# Side-chain swaps in a minibinder against a DUF3227 protein

The target, a DUF3227 domain-containing protein from Nitrososphaerota: MTISQENKKFIDSLIHYYISEAESYKQIAEEFIPEVKSEVDTAFGIIVGSIYSEFIRTYQNQKISVNVEDVQEFYNMIKDRAPLIKKAILGEKVLNSENNDEKKDSEKSDLDPENNDGFRIKSTL

The starting minibinder, 65 residues long: MSKKLLQKMLDQDDQITSYVENGEEDKVPSLIADFVKKHKDEVDPDFLFFFFLWQFKLALKRKNQ

Computed backbone of the complex, before any changes:
Amino acid sequence: MTISQENKKFIDSLIHYYISEAESYKQIAEEFIPEVKSEVDTAFGIIVGSIYSEFIRTYQNQKISVNVEDVQEFYNMIKDRAPLIKKAILGEKVLNSENNDEKKDSEKSDLDPENNDGFRIKSTL
Amino acid sequence: MSKKLLQKMLDQDDQITSYVENGEEDKVPSLIADFVKKHKDEVDPDFLFFFFLWQFKLALKRKNQ
Repeated sequence: MTISQENKKFIDSLIHYYISEAESYKQIAEEFIPEVKSEVDTAFGIIVGSIYSEFIRTYQNQKISVNVEDVQEFYNMIKDRAPLIKKAILGEKVLNSENNDEKKDSEKSDLDPENNDGFRIKSTL
Repeated sequence: MSKKLLQKMLDQDDQITSYVENGEEDKVPSLIADFVKKHKDEVDPDFLFFFFLWQFKLALKRKNQ
């Protein structure tokens, strides 16, 4: 069993949304230092928890039973984007597919590999 | 993450929801703490703690609607 294409598009849009808000979640996580050891992992847990909750509610609204195969697929989608999410939490620009004209922030992260051609150049923004 | 751990995380989320719906919210902090302690060598404990704290927060939100 697999996540539907409609629901994958929804999950992807949530990932993009939380990437755009990621620094806010780092600020929340910083309030728990020194109780937490890693504000990045704390913020990542909050972001993934929020996306997971919407994923589960989507299944409930569609009257589909949650199953382990779909949960595995969900976490694989998160894992594929985890470097981008963590980079966004750290305040690094998540723009590796621009054609370099986006030079408002000319210190593109060194952690941003150029081979993200799915969103690469056209992304852009 | 292993399939076994993913199933345990699903079960944990269901249990948080059940405690909240049954008015047993005061049991949830210990439930989360015990899960984190048990699995801290498999998954980062800050991630686990806040992942489930957020599920708890969201379950409380749903109950009040």

The site was mostly helical. It ran from the target's Val36–Ser38 loop along a helix bearing Asp41, Ile46, Gly49 and Tyr52, and across to Val68, Val71 and Tyr75. The binder met it mainly with helices 1 and 3. All structures and binding outcomes here were computed, not measured. Each step was made on the best design so far, called the baseline, and compared with it.

## Helix 3 and the loop leading into it

The first step paired Thr17Ile with Asp44Ser. Thr17, in helix 1, had no steady target contact, while Asp44, in the loop, lay against the target's Asp41. Following these swaps, the complex was predicted to be far more stable, and both were kept. Ser44 hydrogen-bonded to target Asp41, and Ile17 stayed off the interface. Binder Leu10 also reached target Val66, and binder Arg62 bonded to target Ser53. Trading repulsion between two acids for a hydrogen bond plausibly helped, though neither swap was tested alone.

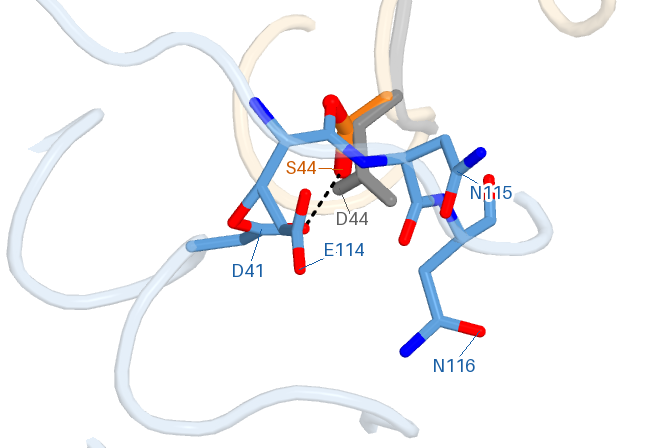
Asp44Ser near target Asp41 and Glu114, with the old side chain gray, the new one orange and target residues blue. Each close-up shows one of several predicted models, with close polar atoms joined by dashes; the text counts only contacts that most of the models share.

Next came Phe49Trp with Phe51Asn. Phe49 had no regular partner, whereas Phe51 rested on target Val48, Gly49 and Tyr52. The prediction was a much worse binder. It could not be placed reliably on the target, so there were no new contacts to read. A small polar amide would be a poor substitute for a ring on that nonpolar patch, but this step could not separate the two swaps.

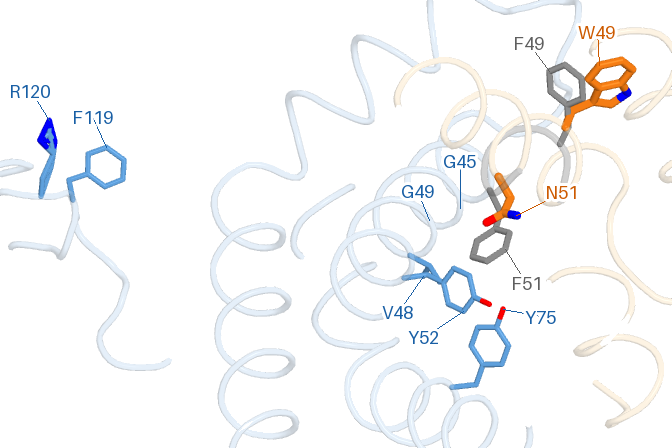
Phe51Asn and Phe49Trp, with target Val48, Gly49, Tyr52 and Phe119.

Phe50His was then combined with Phe51Trp. Phe50 had nestled among target Phe32, Val36, Thr42 and Ile46, next to the patch under Phe51. In sum, this was a large predicted setback, again without a trustworthy bound structure. Histidine may have been too polar, or tryptophan too bulky for a spot so close to the target's backbone, or both.

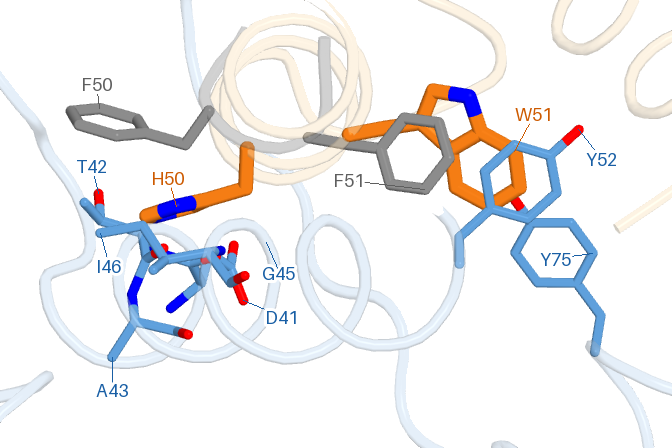
Phe50His and Phe51Trp laid onto the earlier design's pose, with target Thr42, Gly45, Ile46 and Tyr52.

## The margins of helices 2 and 3

Lys61Phe replaced a lysine near the end of helix 3 that had no lasting target contact in that model. The predicted interface was likely worse than the baseline's. The ring found no partner either, so the contacts left the loss unexplained, although exposed sites generally suit lysine better.

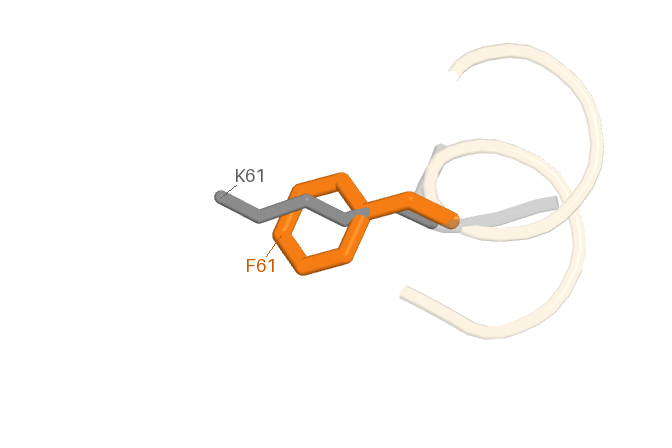
Lys61Phe, with no target residue close enough to draw.

Ala33Glu changed a helix 2 residue that lay outside the contact surface. Against the target, this variant showed a computed gain in affinity and became the baseline. Glu33 formed no steady contact. A longer-range electrostatic effect was conceivable, but the contacts supplied no reason.

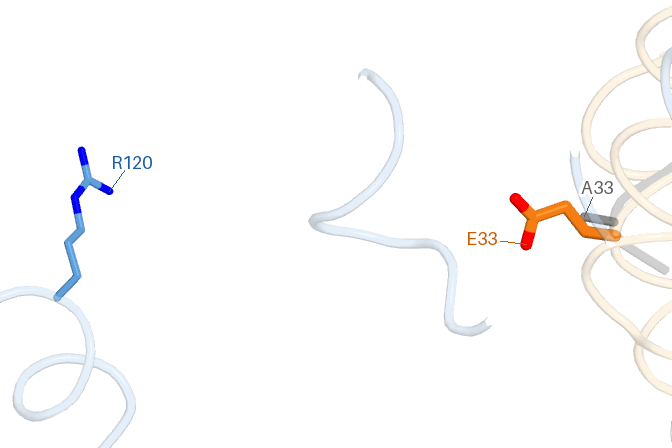
Ala33Glu, with target Arg120.

Leu60Ile altered a helix 3 side chain that also lacked a steady partner. After the swap, the modelled complex was about equally stable, and leucine stayed. Ile60 remained unengaged. Far away, binder Lys3 gained contact with target Val68 and a salt bridge to target Glu69, to no evident benefit.

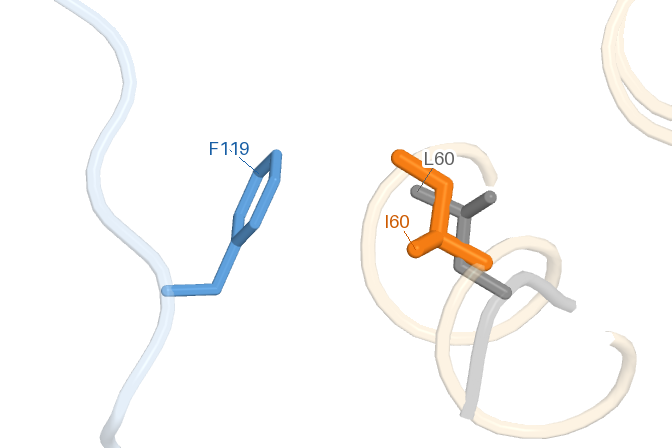
Leu60Ile, with target Phe119.

Leu58Ala shortened a residue that only grazed target Ser50 and Ser53. By the prediction, this was probably a neutral change, and it was not kept. Ala58 still brushed Ser53, while hydrogen bonds from binder Trp54 to target Ser50 and from binder Gln55 to the target's Gly49 backbone disappeared. Those bonds apparently contributed little.

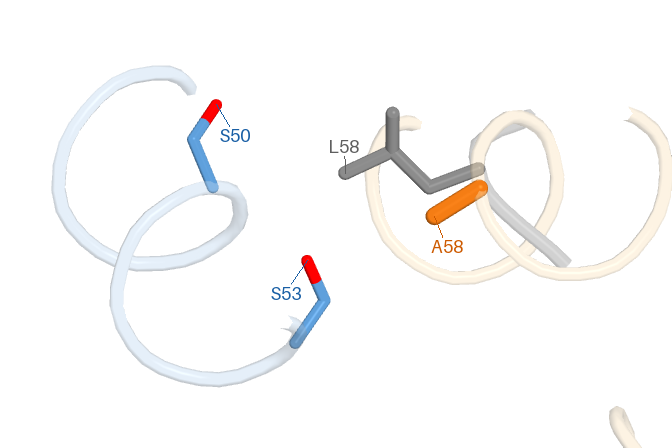
Leu58Ala beside target Ser50 and Ser53.

## Polar contacts along helix 3

Gln55Ser removed the amide that bonded to the target's Gly49 backbone, on a side chain that also leaned on target Tyr52 and Ser53. Overall, the computed effect was neutral, leaving the baseline unchanged. Ser55 scarcely reached Gly49, and binder Trp54 again lost its hydrogen bond, which suggested that this polar network was dispensable.

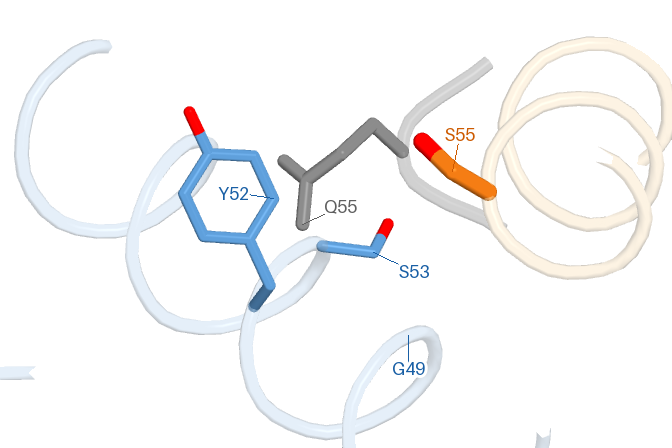
Gln55Ser, with target Gly49, Tyr52 and Ser53.

Asp46Asn neutralized a residue that touched target Val36 and Asp41 and hydrogen-bonded to the backbone of target Lys37 and Ser38. The modelled interface was likely far worse than the baseline's, and no dependable binding arrangement emerged. A carboxylate can accept bonds from backbone NH groups through both oxygens. Asparagine replaces one with a donor and loses the charge, which probably spoiled the grip on this loop.

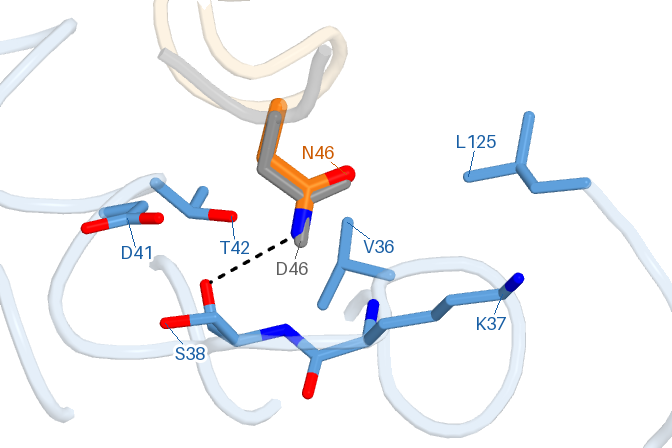
Asp46Asn, with target Val36, Lys37, Ser38 and Asp41.

Arg62Pro replaced an arginine that bonded to target Ser53, formed a salt bridge with target Glu54 and lay against the like-charged target Arg57. The variant showed a predicted loss in affinity. Pro62 held none of those contacts, although binder Trp54 now packed against target Ser50. Either the missing polar interactions or proline's disruption of the helix could have been responsible.

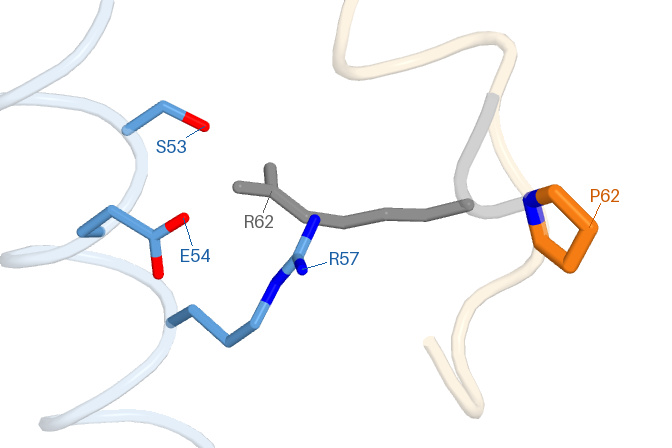
Arg62Pro, with target Ser53, Glu54 and Arg57.

## Helix 1 and the neighbouring face of helix 3

Gln7Asp changed a helix 1 residue that just skimmed target Val68. Following the swap, the complex was predicted to be less stable. Asp7 made the same faint contact, while binder Lys3 and Leu53 picked up target Val68 and Ile121, respectively. None of this explained the loss, though aspartate's low helix propensity might have mattered.

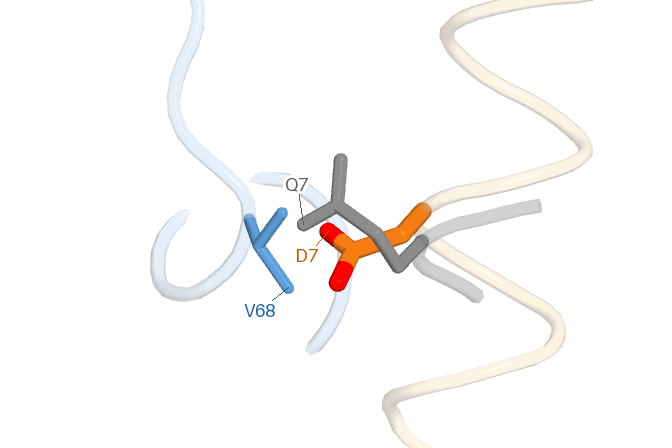
Gln7Asp beside target Val68.

Trp54Asn came together with Arg62Val. Trp54 had rested on target Ile46 and bonded to target Ser50, and Arg62 had engaged target Ser53, Glu54 and Arg57. The model pointed to a much worse binder, sitting in a shifted position. Asn54 bonded to the target's Gly49 backbone and Ser53, and binder Gln55 also bonded to Ser53, but Val62 had no steady partner. The new bonds apparently could not make up for losing the indole and the arginine together.

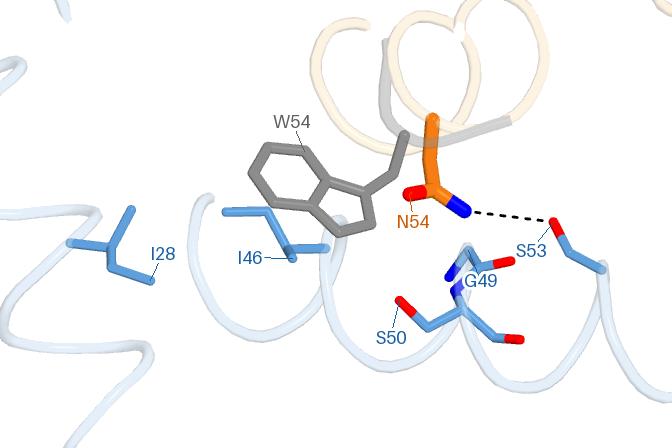
Trp54Asn, with target Ile46, Gly49, Ser50 and Ser53.

Gln55Met put a nonpolar chain in place of the glutamine that touched target Gly49, Tyr52 and Ser53. On balance, it was predicted to be neutral and was not carried forward. Met55 lay against Gly49 and Tyr52 without the hydrogen bond. Since serine had fared similarly, this position seemed to demand neither a particular size nor polarity.

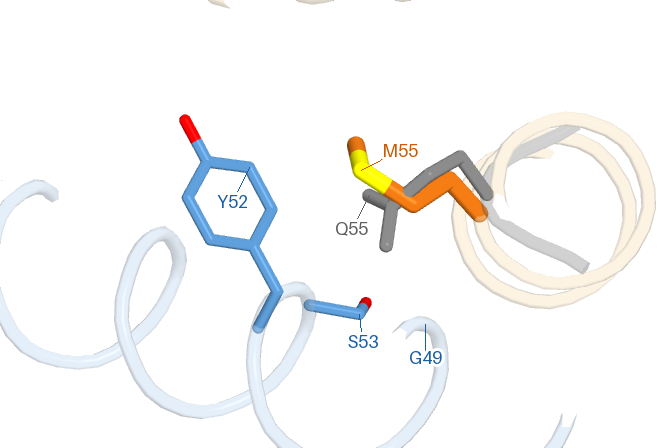
Gln55Met, with target Gly49, Tyr52 and Ser53.

Asp13Thr replaced a helix 1 acid pressed against target Tyr52. This variant gave a large computed gain in affinity and became the baseline. Thr13 touched the same tyrosine. Binder Leu6, Gln55 and Leu58 gained packing against target Val71, Gly49 and Ser50, respectively, while the hydrogen bonds from binder Trp54 and Gln55 vanished. Threonine's methyl group probably suited the aromatic ring better than a charge that is costly to remove from water.

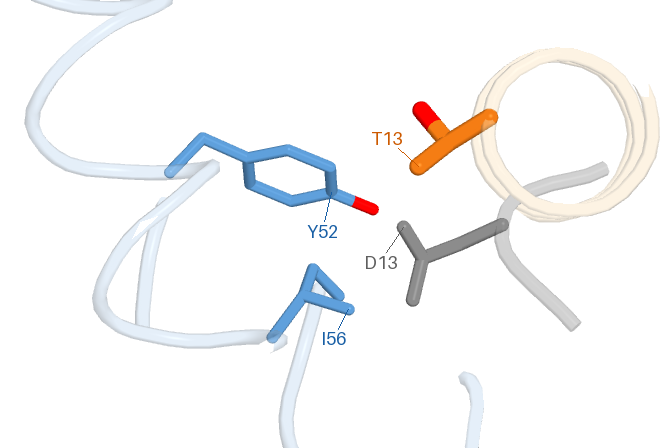
Asp13Thr, with target Tyr52 and Ile56.

Leu10Glu was paired with Glu33Lys. Leu10 had sat on target Val66 and Val71, while Glu33 had no direct partner. With both swaps, the modelled complex was far less stable. Glu10 only brushed those valines and target Tyr52, Lys33 made no steady contact, and binder Gln55 and Leu58 lost packing. A charge on the valine patch was a likely cause, but removing the previously favorable Glu33 may also have hurt.

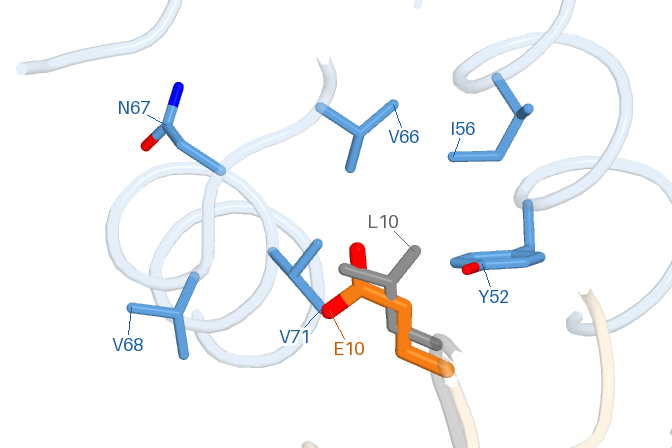
Leu10Glu, with target Tyr52, Val66 and Val71.

## The phenylalanines of helix 3

Phe49Ala removed a ring that by now touched target Ile121. The predicted interface was likely on a par with the baseline's, so phenylalanine stayed. Ala49 lost the contact, implying that it had been worth little.

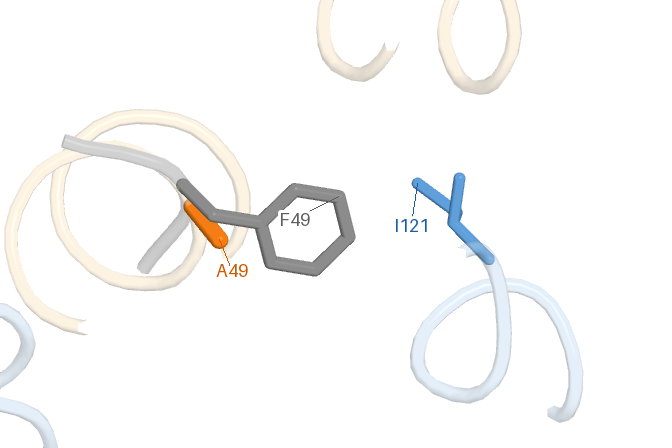
Phe49Ala beside target Ile121.

Phe50Leu altered the ring enclosed by target Phe32, Val36, Thr42, Ile46 and Ile121. The variant showed a large predicted loss in affinity. Leu50 gained target Gly45 but let go of Val36 and Ile121, and new contacts from binder Phe49 and Leu53 did not compensate. Hydrophobicity alone seemed insufficient, as the pocket probably needed phenylalanine's reach and flat shape.

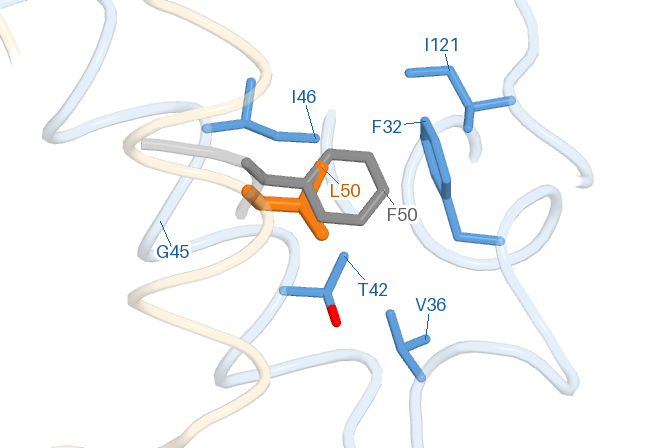
Phe50Leu among target Phe32, Val36, Thr42, Gly45, Ile46 and Ile121.

Phe49Trp, this time alone, enlarged the ring beside target Ile121. After the swap, the complex was expected to be about as stable, and the baseline stood. Trp49 held no steady contact. That tolerance pointed to Phe51Asn as the likelier problem in the earlier pair, although the baseline had changed since.

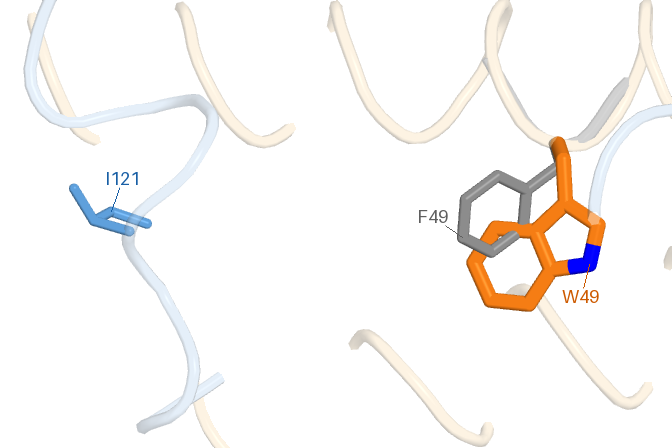
Phe49Trp beside target Ile121.

Phe47Gln replaced a ring lying across target Phe44, Gly45 and Val48. The prediction suggested a neutral change, and it was not adopted. Gln47 rested against target Asp41 and Phe44, while binder Asp46 lost its packing against Asp41. Glutamine's long side chain may have covered enough of this surface to substitute.

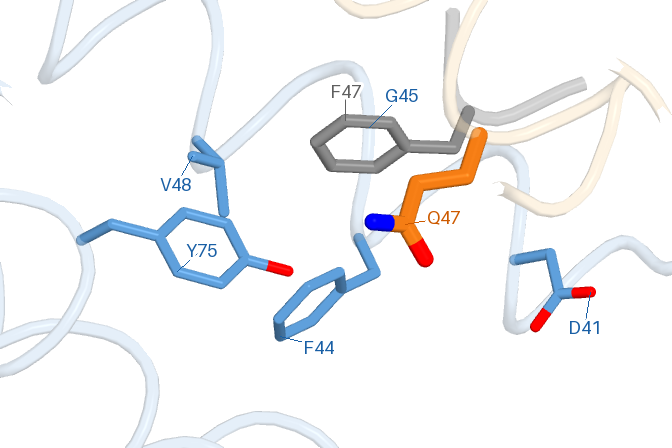
Phe47Gln, with target Asp41, Phe44, Gly45 and Val48.

## The interface as a whole

The best design carried Asp13Thr, Thr17Ile, Ala33Glu and Asp44Ser. It had a confidently modelled interface and was predicted to bind far better than the start.

Its sequence: MSKKLLQKMLDQTDQIISYVENGEEDKVPSLIEDFVKKHKDEVSPDFLFFFFLWQFKLALKRKNQ

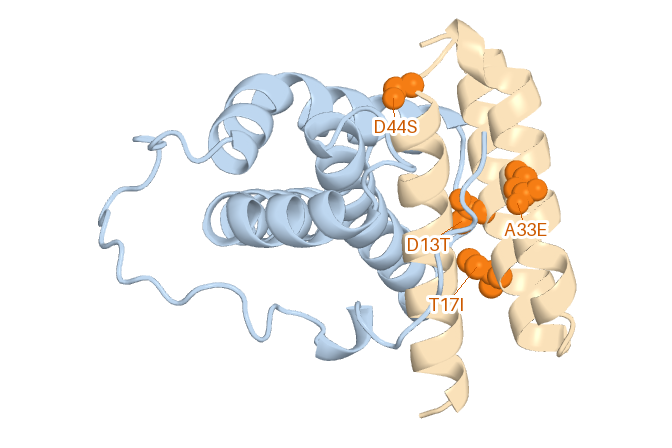
The final complex, with the target pale blue, the binder pale orange and side chains that differ from the start as orange spheres.

The predictions favored a binder with Asp46 on the target's Lys37–Ser38 backbone, Phe50 in the adjacent pocket, uncharged Thr13 against target Tyr52, and Arg62 beside target Ser53 and Glu54. Paired swaps suggested, less firmly, that the binder's Leu10, Phe51 and Trp54 should keep their nonpolar bulk, and that position 44 should offer target Asp41 a neutral hydrogen-bond donor. Binder Gln7, Glu33 and Lys61 were preferred for less clear reasons, though Lys61 formed a salt bridge with target Glu114 in the final model.

Binder positions 47, 49, 55, 58 and 60 tolerated the single swaps tried. The predictions argued against acids facing the target's nonpolar patches or its Asp41, against proline at binder position 62, and against even conservative-looking swaps at binder Asp46 and Phe50.